Minibinder design against 2,3-bisphosphoglycerate-dependent phosphoglycerate mutase

The target is 2,3-bisphosphoglycerate-dependent phosphoglycerate mutase from Bacillales.

Target sequence: METNIYFIRHAHSPFIYGQERKRPLSKEGRESATKLVNSLQDISFDTVLSSPYTRSLQTLEGLIDPSKIIVKEDLRERTLKGNYKLPENEIELAIKKSFEDLDFRLEGGETVREAQCRSLPIIFKIIENPAFKNVAIGTHGNIMTCIMNYFDNSFGYTFWKSTEKPDTYKLTFNGYHLISVTKIKF

Starting binder: SLEAELKRLIERHNEVAAENEEGEKVKPADRKELLRLLRRIGELENALHPSDMTVDALLAKVDDNPDATKEDFNPVLNELMGYSGANF

Structure prediction before any mutation:
């Protein structure tokens, strides 16, 4: 049984301290999200899931009737650390280390393995349902990489670093086996 | 507690900023409130997590710009809390 999962990383959303769940897309982000959605119009999605975060839902606008988007808390971004200050270069080094050691985390954060544990059940349910041939999932860069890393360990820090806002990756599964990953240009 | 007050001020800043349209000059009353909130936030953050941060220098980025938008105010909040604006 072949299943295509289209992972959609949200578009540009400026960081706003204290608003991780609600920070909206920028104007640039909304414009690029429209282009991305238009590039997917020829695909008949059997279901569409999303992170509950505003920026993910906004990126999917125009893809389907918003009332049909299934929101899943466990598709939210991977938590990298607690509410303390840390230089950006140290945060990025921690991301790199977390893909080298899946049980590594900064204090207050999630490991890659923990992020996989909460998110993979959603993926398995899609793969196991014969009615789901083409599925879209709106989510975030780090959690998307954690999911992909489970199926193919070559998806790690370098892959995460290469992704753009927004981006679409088509994952083709045969049963539980990931057989291809294709970046969808738009 | 100081942490609870800091959290409340940040929430209020974000509420006031959100009431303004993207890319437009912040309404005069909201500008006044945002500047007040940022000063209090910076003072409380320095009390809780002492640093070399100069609140006056950060606030000048918006205080010296009478046409500042919420896109100008939000980065100042980020910097007061120790974030550079880059997002992962």
């Amino acid at each position: 049984m072949e299943t295509n999962i289209y992972f959609i990383r949200h578009a540009h959303s400026p960081f706003i301290y204290g608003q991780e769940r609600k920070r909206p897309l920028s104007k640039e982000g909304r414009e690029s999200a429209t282009k991305l959605v238009n590039s997917l119009q020829d695909i008949s999605f059997d279901t569409v899931l999303s992170s509950p975060y505003t920026r993910s839902l906004q990126t999917l606008e125009g893809l389907i009737d918003p009332s049909k988007i299934i929101v899943k808390e466990d598709l939210r971004e991977r938590t990298l650390k607690g509410n303390y200050k840390l230089p950006e270069n140290e945060i990025e080094l921690a991301i790199k280390k977390s893909f080298e050691d899946l049980d590594f985390r900064l204090e207050g954060g999630e490991t890659v393995r923990e992020a996989q544990c909460r998110s993979l059940p959603i993926i398995f349910k899609i793969i196991e349902n014969p009615a789901f041939k083409n599925v879209a999932i709106g989510t975030h860069g780090n959690i998307m990489t954690c999911i992909m890393n489970y199926f193919d360990n070559s998806f790690g820090y370098t892959f995460w670093k290469s992704t753009e806002k927004p981006d679409t990756y088509k994952l083709t599964f045969n049963g539980y086996h990931l057989i291809s990953v294709t970046k969808i240009k738009f | 507690s100081l942490e609870a007050e800091l959290k409340r001020l940040i929430e209020r800043h974000n509420e006031v900023a959100a009431e303004n349209e993207e890319g437009e000059k912040v309404k005069p009353a909201d500008r006044k409130e945002l500047l007040r909130l940022l000063r209090r936030i910076g003072e409380l953050e320095n009390a809780l997590h002492p640093s070399d941060m100069t609140v006056d220098a950060l606030l000048a980025k918006v205080d010296d710009n009478p046409d500042a938008t919420k896109e100008d105010f939000n980065p100042v909040l980020n910097e007061l809390m120790g974030y550079s604006g880059a997002n992962f």

All structures and binding outcomes here are computed predictions, not measurements.

1. H49E makes predicted binding about the same, so the starting design remains the incumbent. H49, in a binder loop, only grazes target K85, whereas the glutamate packs against it. The charges are complementary, but no salt bridge forms, perhaps because binder E45 already pairs with that lysine.

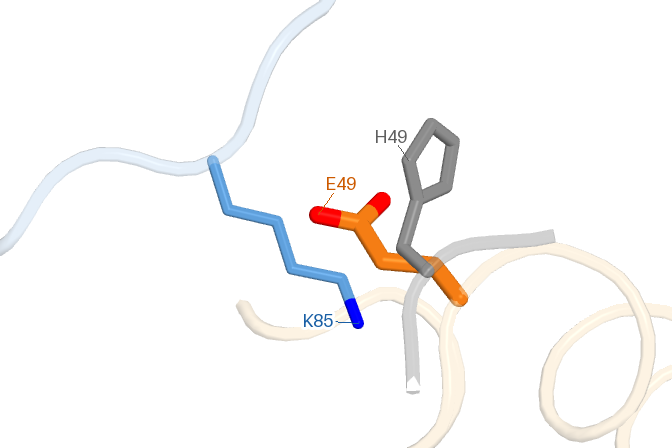
H49E beside target K85, with the old side chain in gray, the new one in orange and the target in blue. The close-ups each come from a single predicted structure, whose polar contacts are dashed; the text goes by what most predictions agree on, which may be fewer bonds.

2. E22Y is expected to weaken the complex, and the incumbent stays. Binder loop residue E22 forms a salt bridge with target R30 and a hydrogen bond to the backbone of target K27. Tyrosine trades these for packing on target S26, and elsewhere binder N87 comes off target F15. A neutral ring seems a poor replacement for a carboxylate beside this basic patch.

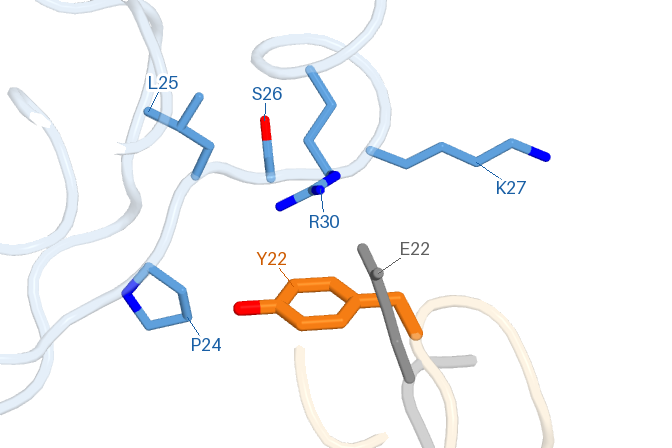
E22Y with target P24, L25, S26, K27 and R30.

3. Relative to the incumbent, N78Y greatly weakens the predicted association and is dropped. From helix 4 of the binder, N78 hydrogen-bonds to the backbone of target F15 and Y17 and packs on F15. The mutant cannot be placed reliably on the target, so its contacts are unknown. Tyrosine is probably too large for a site where a small amide meets the target's main chain.

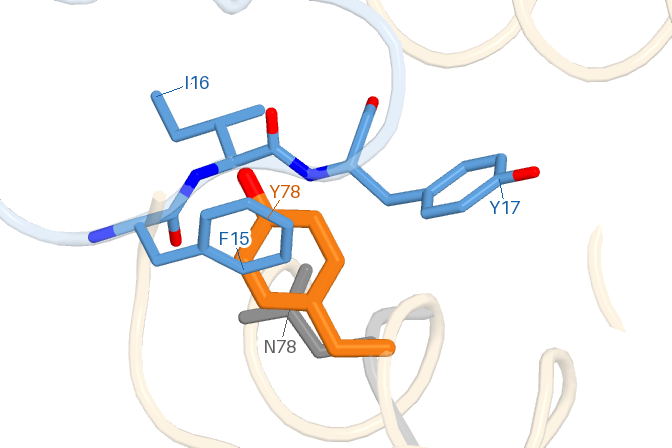
N78Y laid onto the incumbent's pose, with target F15, I16 and Y17.

4. Computed binding by the E22H/N78M mutant trails far behind that of the incumbent, and neither substitution is kept. The binder loses both the loop carboxylate that pairs with target R30 and the helix 4 amide that bonds to the backbone of target F15 and Y17. Again no dependable binding geometry emerges. Methionine cannot reproduce the amide's hydrogen bonds, but the damage cannot be assigned to either substitution alone.

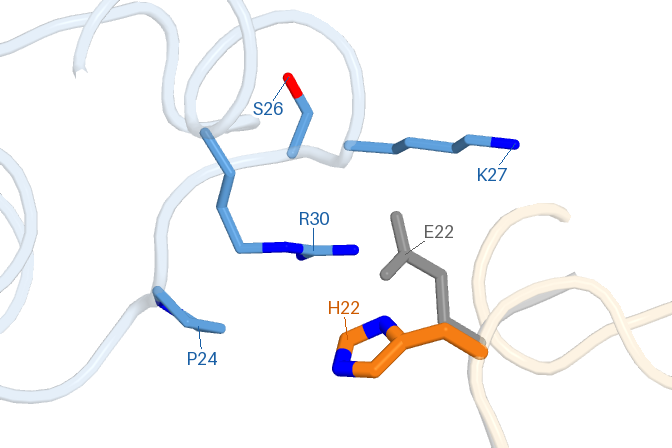
E22H laid onto the incumbent's pose, with target P24, S26, K27 and R30.

5. S84G makes predicted binding stronger, and this mutant becomes the incumbent. Position 84 lies in the binder's C-terminal loop and only brushes target E88, whether as serine or glycine. The gains appear next door: the backbone of binder G85 now hydrogen-bonds to target E88, and binder A86 packs against that glutamate. Glycine's conformational freedom may let the tail settle closer.

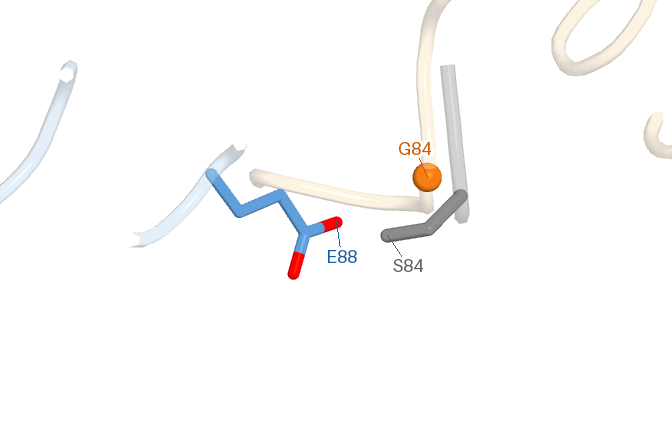
S84G beside target E88.

6. F88L is expected to weaken the complex and is not carried forward. F88, at the tip of the binder's tail, sits in a hydrophobic pocket of target L80, I91, I95 and W160. Leucine leaves this pocket and makes only glancing contact with target R9, H10, R23 and K165, while binder G85 loses its hydrogen bond to target E88. A smaller aliphatic side chain apparently cannot anchor the tail there.

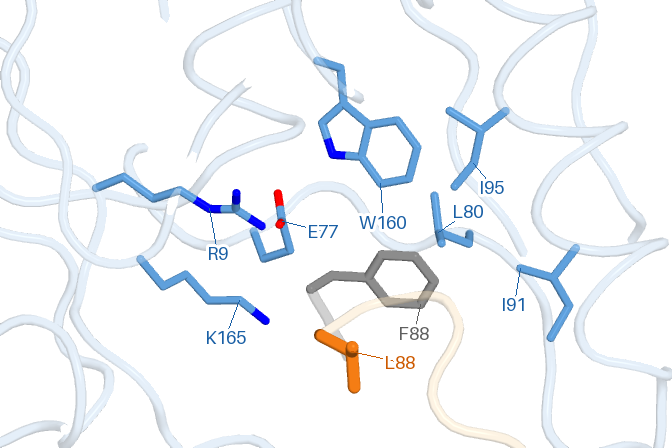
F88L with target R9, E77, L80, I91, I95, W160 and K165.

7. Relative to the incumbent, N87D strengthens the modelled association and is kept alongside S84G. In the binder's tail, N87 hydrogen-bonds to target R23 and the backbone of target S13. Aspartate gives up the S13 bond but forms salt bridges with target R23 and K165, while retaining the hydrogen bond from its own backbone to K165. The likely benefit is a negative charge placed between basic residues with almost no change in size.

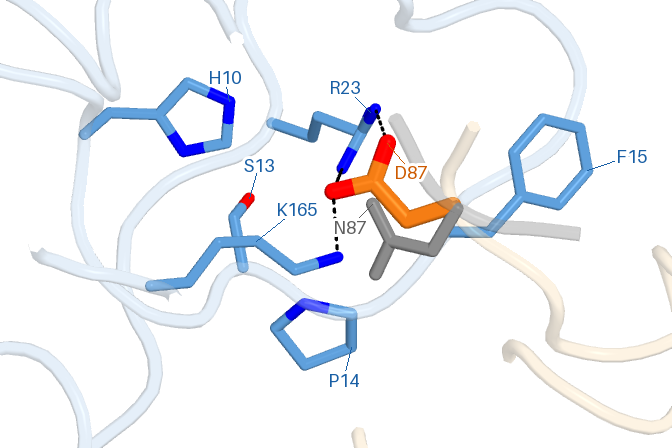
N87D with target H10, S13, P14, F15, R23 and K165.

8. Predicted binding by the G84L/F88H mutant falls far below that of the incumbent, which stands. In the incumbent's tail, the backbones of G84, G85 and A86 all hydrogen-bond to target E88. These bonds vanish along with the A86 packing, and L84 finds no lasting contact. Binder H88 still packs on target L80 and W160 and hydrogen-bonds to target E88, but no longer reaches target I91, E92 or I95. Both an altered tail shape and a more polar anchor could contribute.

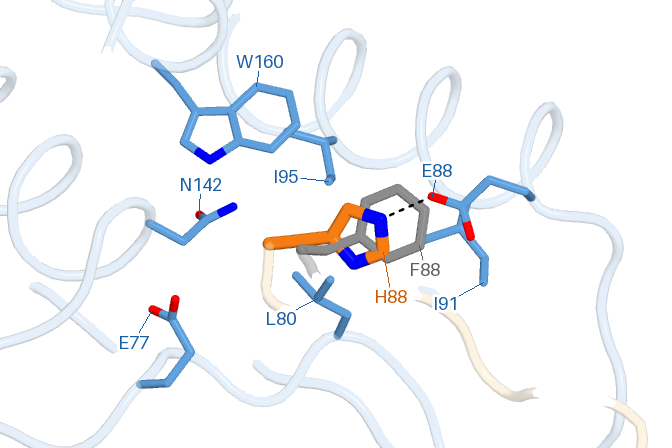
F88H with target E77, L80, E88, I91, I95, N142 and W160.

9. G85F makes computed binding much weaker and is discarded. Where the tail glycine offers a backbone hydrogen bond to target E88, phenylalanine hardly touches that residue, and binder F88 also loses its packing on target L80. A bulky side chain here probably disturbs the backbone path that seats the terminal ring in its pocket.

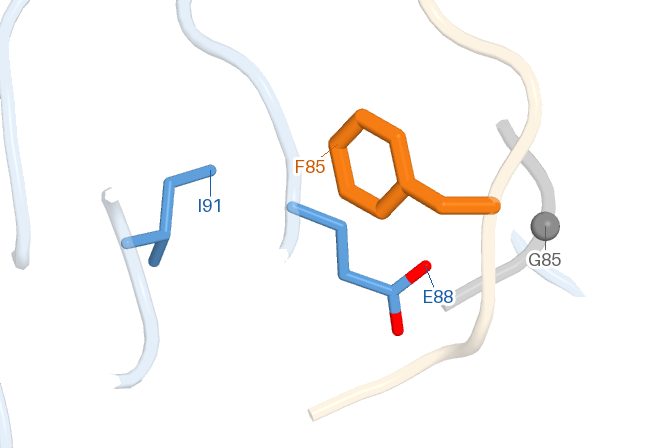
G85F with target E88 and I91.

10. I10K/E45W is expected to weaken the complex greatly, so the incumbent is unchanged. I10, in binder helix 1, packs on target Y17, whereas lysine holds no steady contact. E45, in binder helix 2, packs and forms a salt bridge with target K85, whereas tryptophan lies against target G82 and N83. The binder shifts: its H49 gains contacts with target N83 and Y84, but its N14 lets go of target Y17 and Q19, and its E22 loses the hydrogen bond to target K27. The new contacts evidently do not compensate, though neither substitution can be singled out.

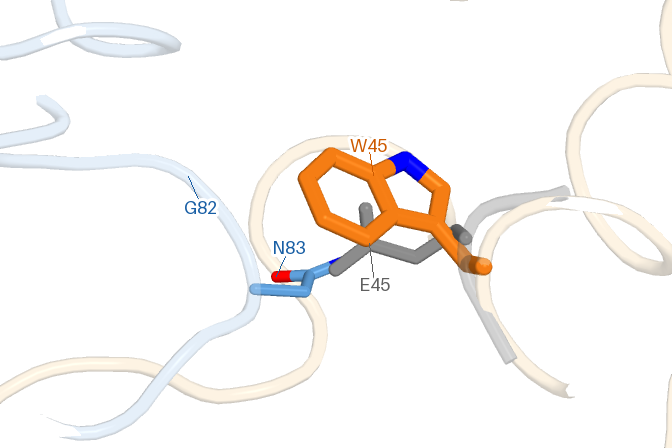
E45W with target G82 and N83, the old binder laid onto the new pose.

11. Relative to the incumbent, N14H/L77V strengthens the predicted association, and both substitutions are carried forward. In binder helix 1, histidine preserves the asparagine's hydrogen bond to the backbone of target Y17 and its packing on target Q19, and adds packing on target I16. In helix 4, the shorter valine only skims target Y17, where leucine packs against it. The ring's added contact is a plausible source of the gain, but neither substitution is tested alone.

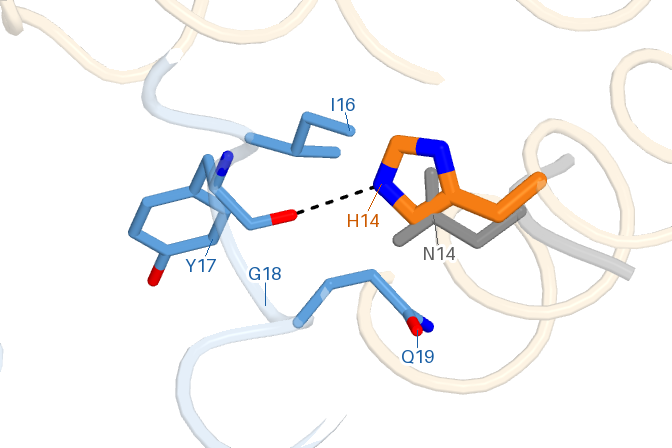
N14H with target I16, Y17, G18 and Q19.

12. Modelled binding by the Y83I mutant trails that of the incumbent by a wide margin, and tyrosine stays. Near the start of the binder's tail, Y83 packs on target F15 and Y17 and hydrogen-bonds to target K81. Isoleucine keeps the packing but cannot make that bond, and closer contact between binder V77 and target Y17 does not rescue it. The site seems to need tyrosine's reach and hydroxyl, and perhaps its flat ring too.

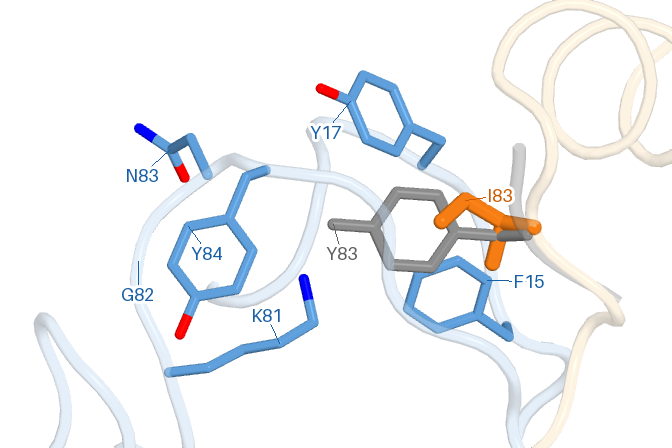
Y83I with target F15, Y17, K81, G82, N83 and Y84.

13. D87Q makes predicted binding weaker, so the incumbent holds. Glutamine retains the tail's backbone hydrogen bond to target K165 and packs on target F15, but the salt bridges with target R23 and K165 are gone. Binder G84, G85 and A86 also lose their backbone bonds to target E88. As with the asparagine comparison, this suggests that a short, charged side chain secures the tail better than a neutral amide.

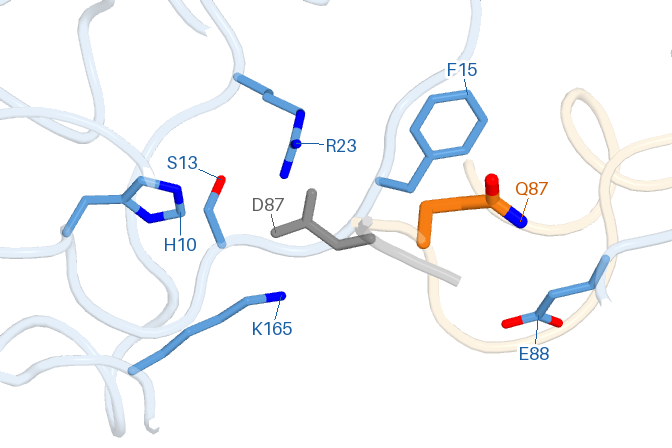
D87Q with target H10, S13, F15, R23, E88 and K165.

14. D87F is expected to weaken the complex and is set aside. Instead of pairing with target R23 and K165, the new ring packs on target E88, I91, I95 and W160, the site used by binder F88. That terminal residue gains contact with target F15, while it and binder A86 stop packing on target E88, and binder G84 loses its hydrogen bond there. The adjacent phenylalanines appear to compete for one pocket, leaving the basic site without its acidic side chain.

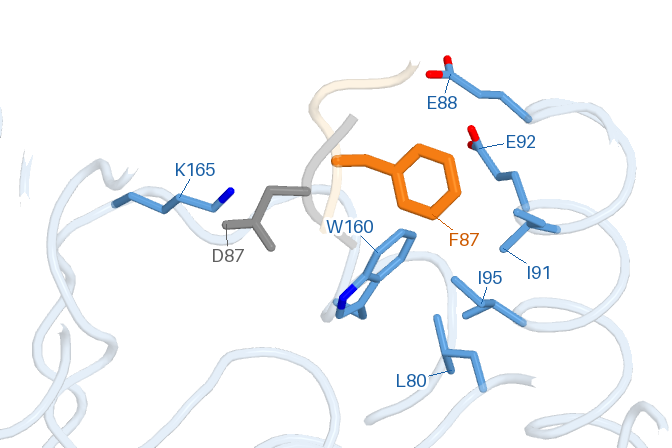
D87F with target L80, E88, I91, E92, I95, W160 and K165.

15. Relative to the incumbent, P75K/A86K strengthens the computed association, and the mutant takes its place. In the binder's tail, K86 keeps the alanine's backbone hydrogen bond and packing with target E88 and adds a salt bridge to target E92, despite lying near the like charge of target K161. Position 75, in helix 4, makes no stable target contact before or after, although nearby V77 now packs on target Y17. The salt bridge may help, and so may removing a proline from a helix, but their shares are unresolved.

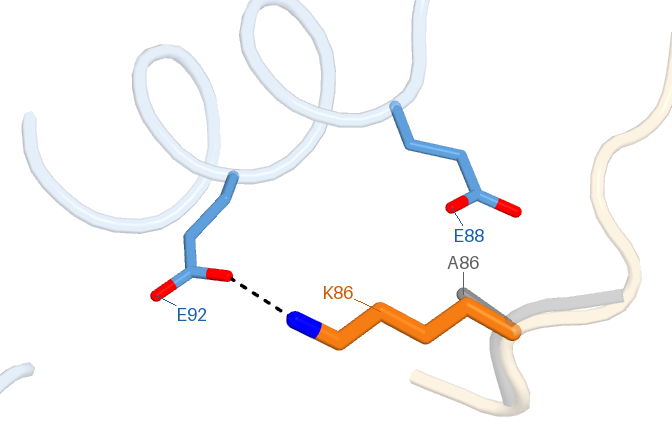
A86K with target E88 and E92.

16. Predicted binding by the K86R mutant resembles that of the incumbent, so lysine is retained. Arginine at this tail position makes the same backbone hydrogen bond and packing with target E88 and the same salt bridge with target E92. It avoids the close approach to target K161 without a clear benefit, which suggests that this repulsion costs little.

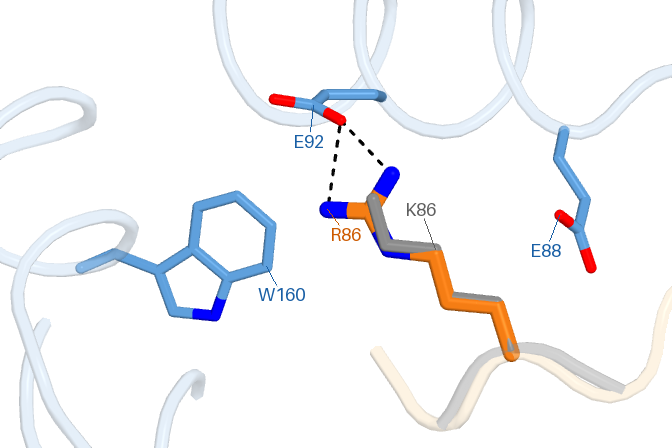
K86R with target E88, E92 and W160.

The best design overall is mutant 15, which carries N14H/P75K/L77V/S84G/A86K/N87D. It is predicted to bind far better than the starting design, and its interface is modelled with confidence.

Final binder: SLEAELKRLIERHHEVAAENEEGEKVKPADRKELLRLLRRIGELENALHPSDMTVDALLAKVDDNPDATKEDFNKVVNELMGYGGKDF

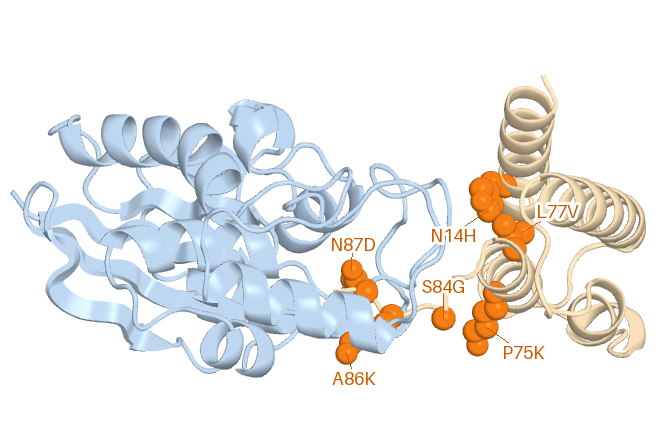
The whole final complex, with the target in pale blue, the binder in pale orange and the side chains that differ from the start as orange spheres.

The predictions favor a binder that grips the target's F15 to Q19 loop with both packing and backbone hydrogen bonds. Binder I10, V77, M81 and Y83 gather around target Y17, while the small amide of binder N78 and the ring of binder H14 bond to the loop's main chain. Tyrosine at binder position 83 also links this patch to target K81. Around it, acidic side chains at binder positions 22 and 45 pair with target R30 and K85.

In the binder's tail, the predictions favor glycine at 84 and 85, where the backbone bonds to target E88. Lysine and arginine serve about equally at 86, facing target E92. Aspartate is preferred at 87, between target R23 and K165, and phenylalanine at 88, in the pocket of target L80, I91, I95 and W160.

The substitutions to avoid, on these predictions, are bulky rings at binder positions 78 and 85, neutral residues at 22 and 87, and smaller aliphatic replacements for Y83 and F88. The evidence against I10K, E45W, G84L and F88H comes only from paired substitutions, as does the evidence for N14H, L77V, P75K and A86K. Across these mutants, new packing does not make up for a lost salt bridge, and the favored changes add contacts while leaving the main anchors in place.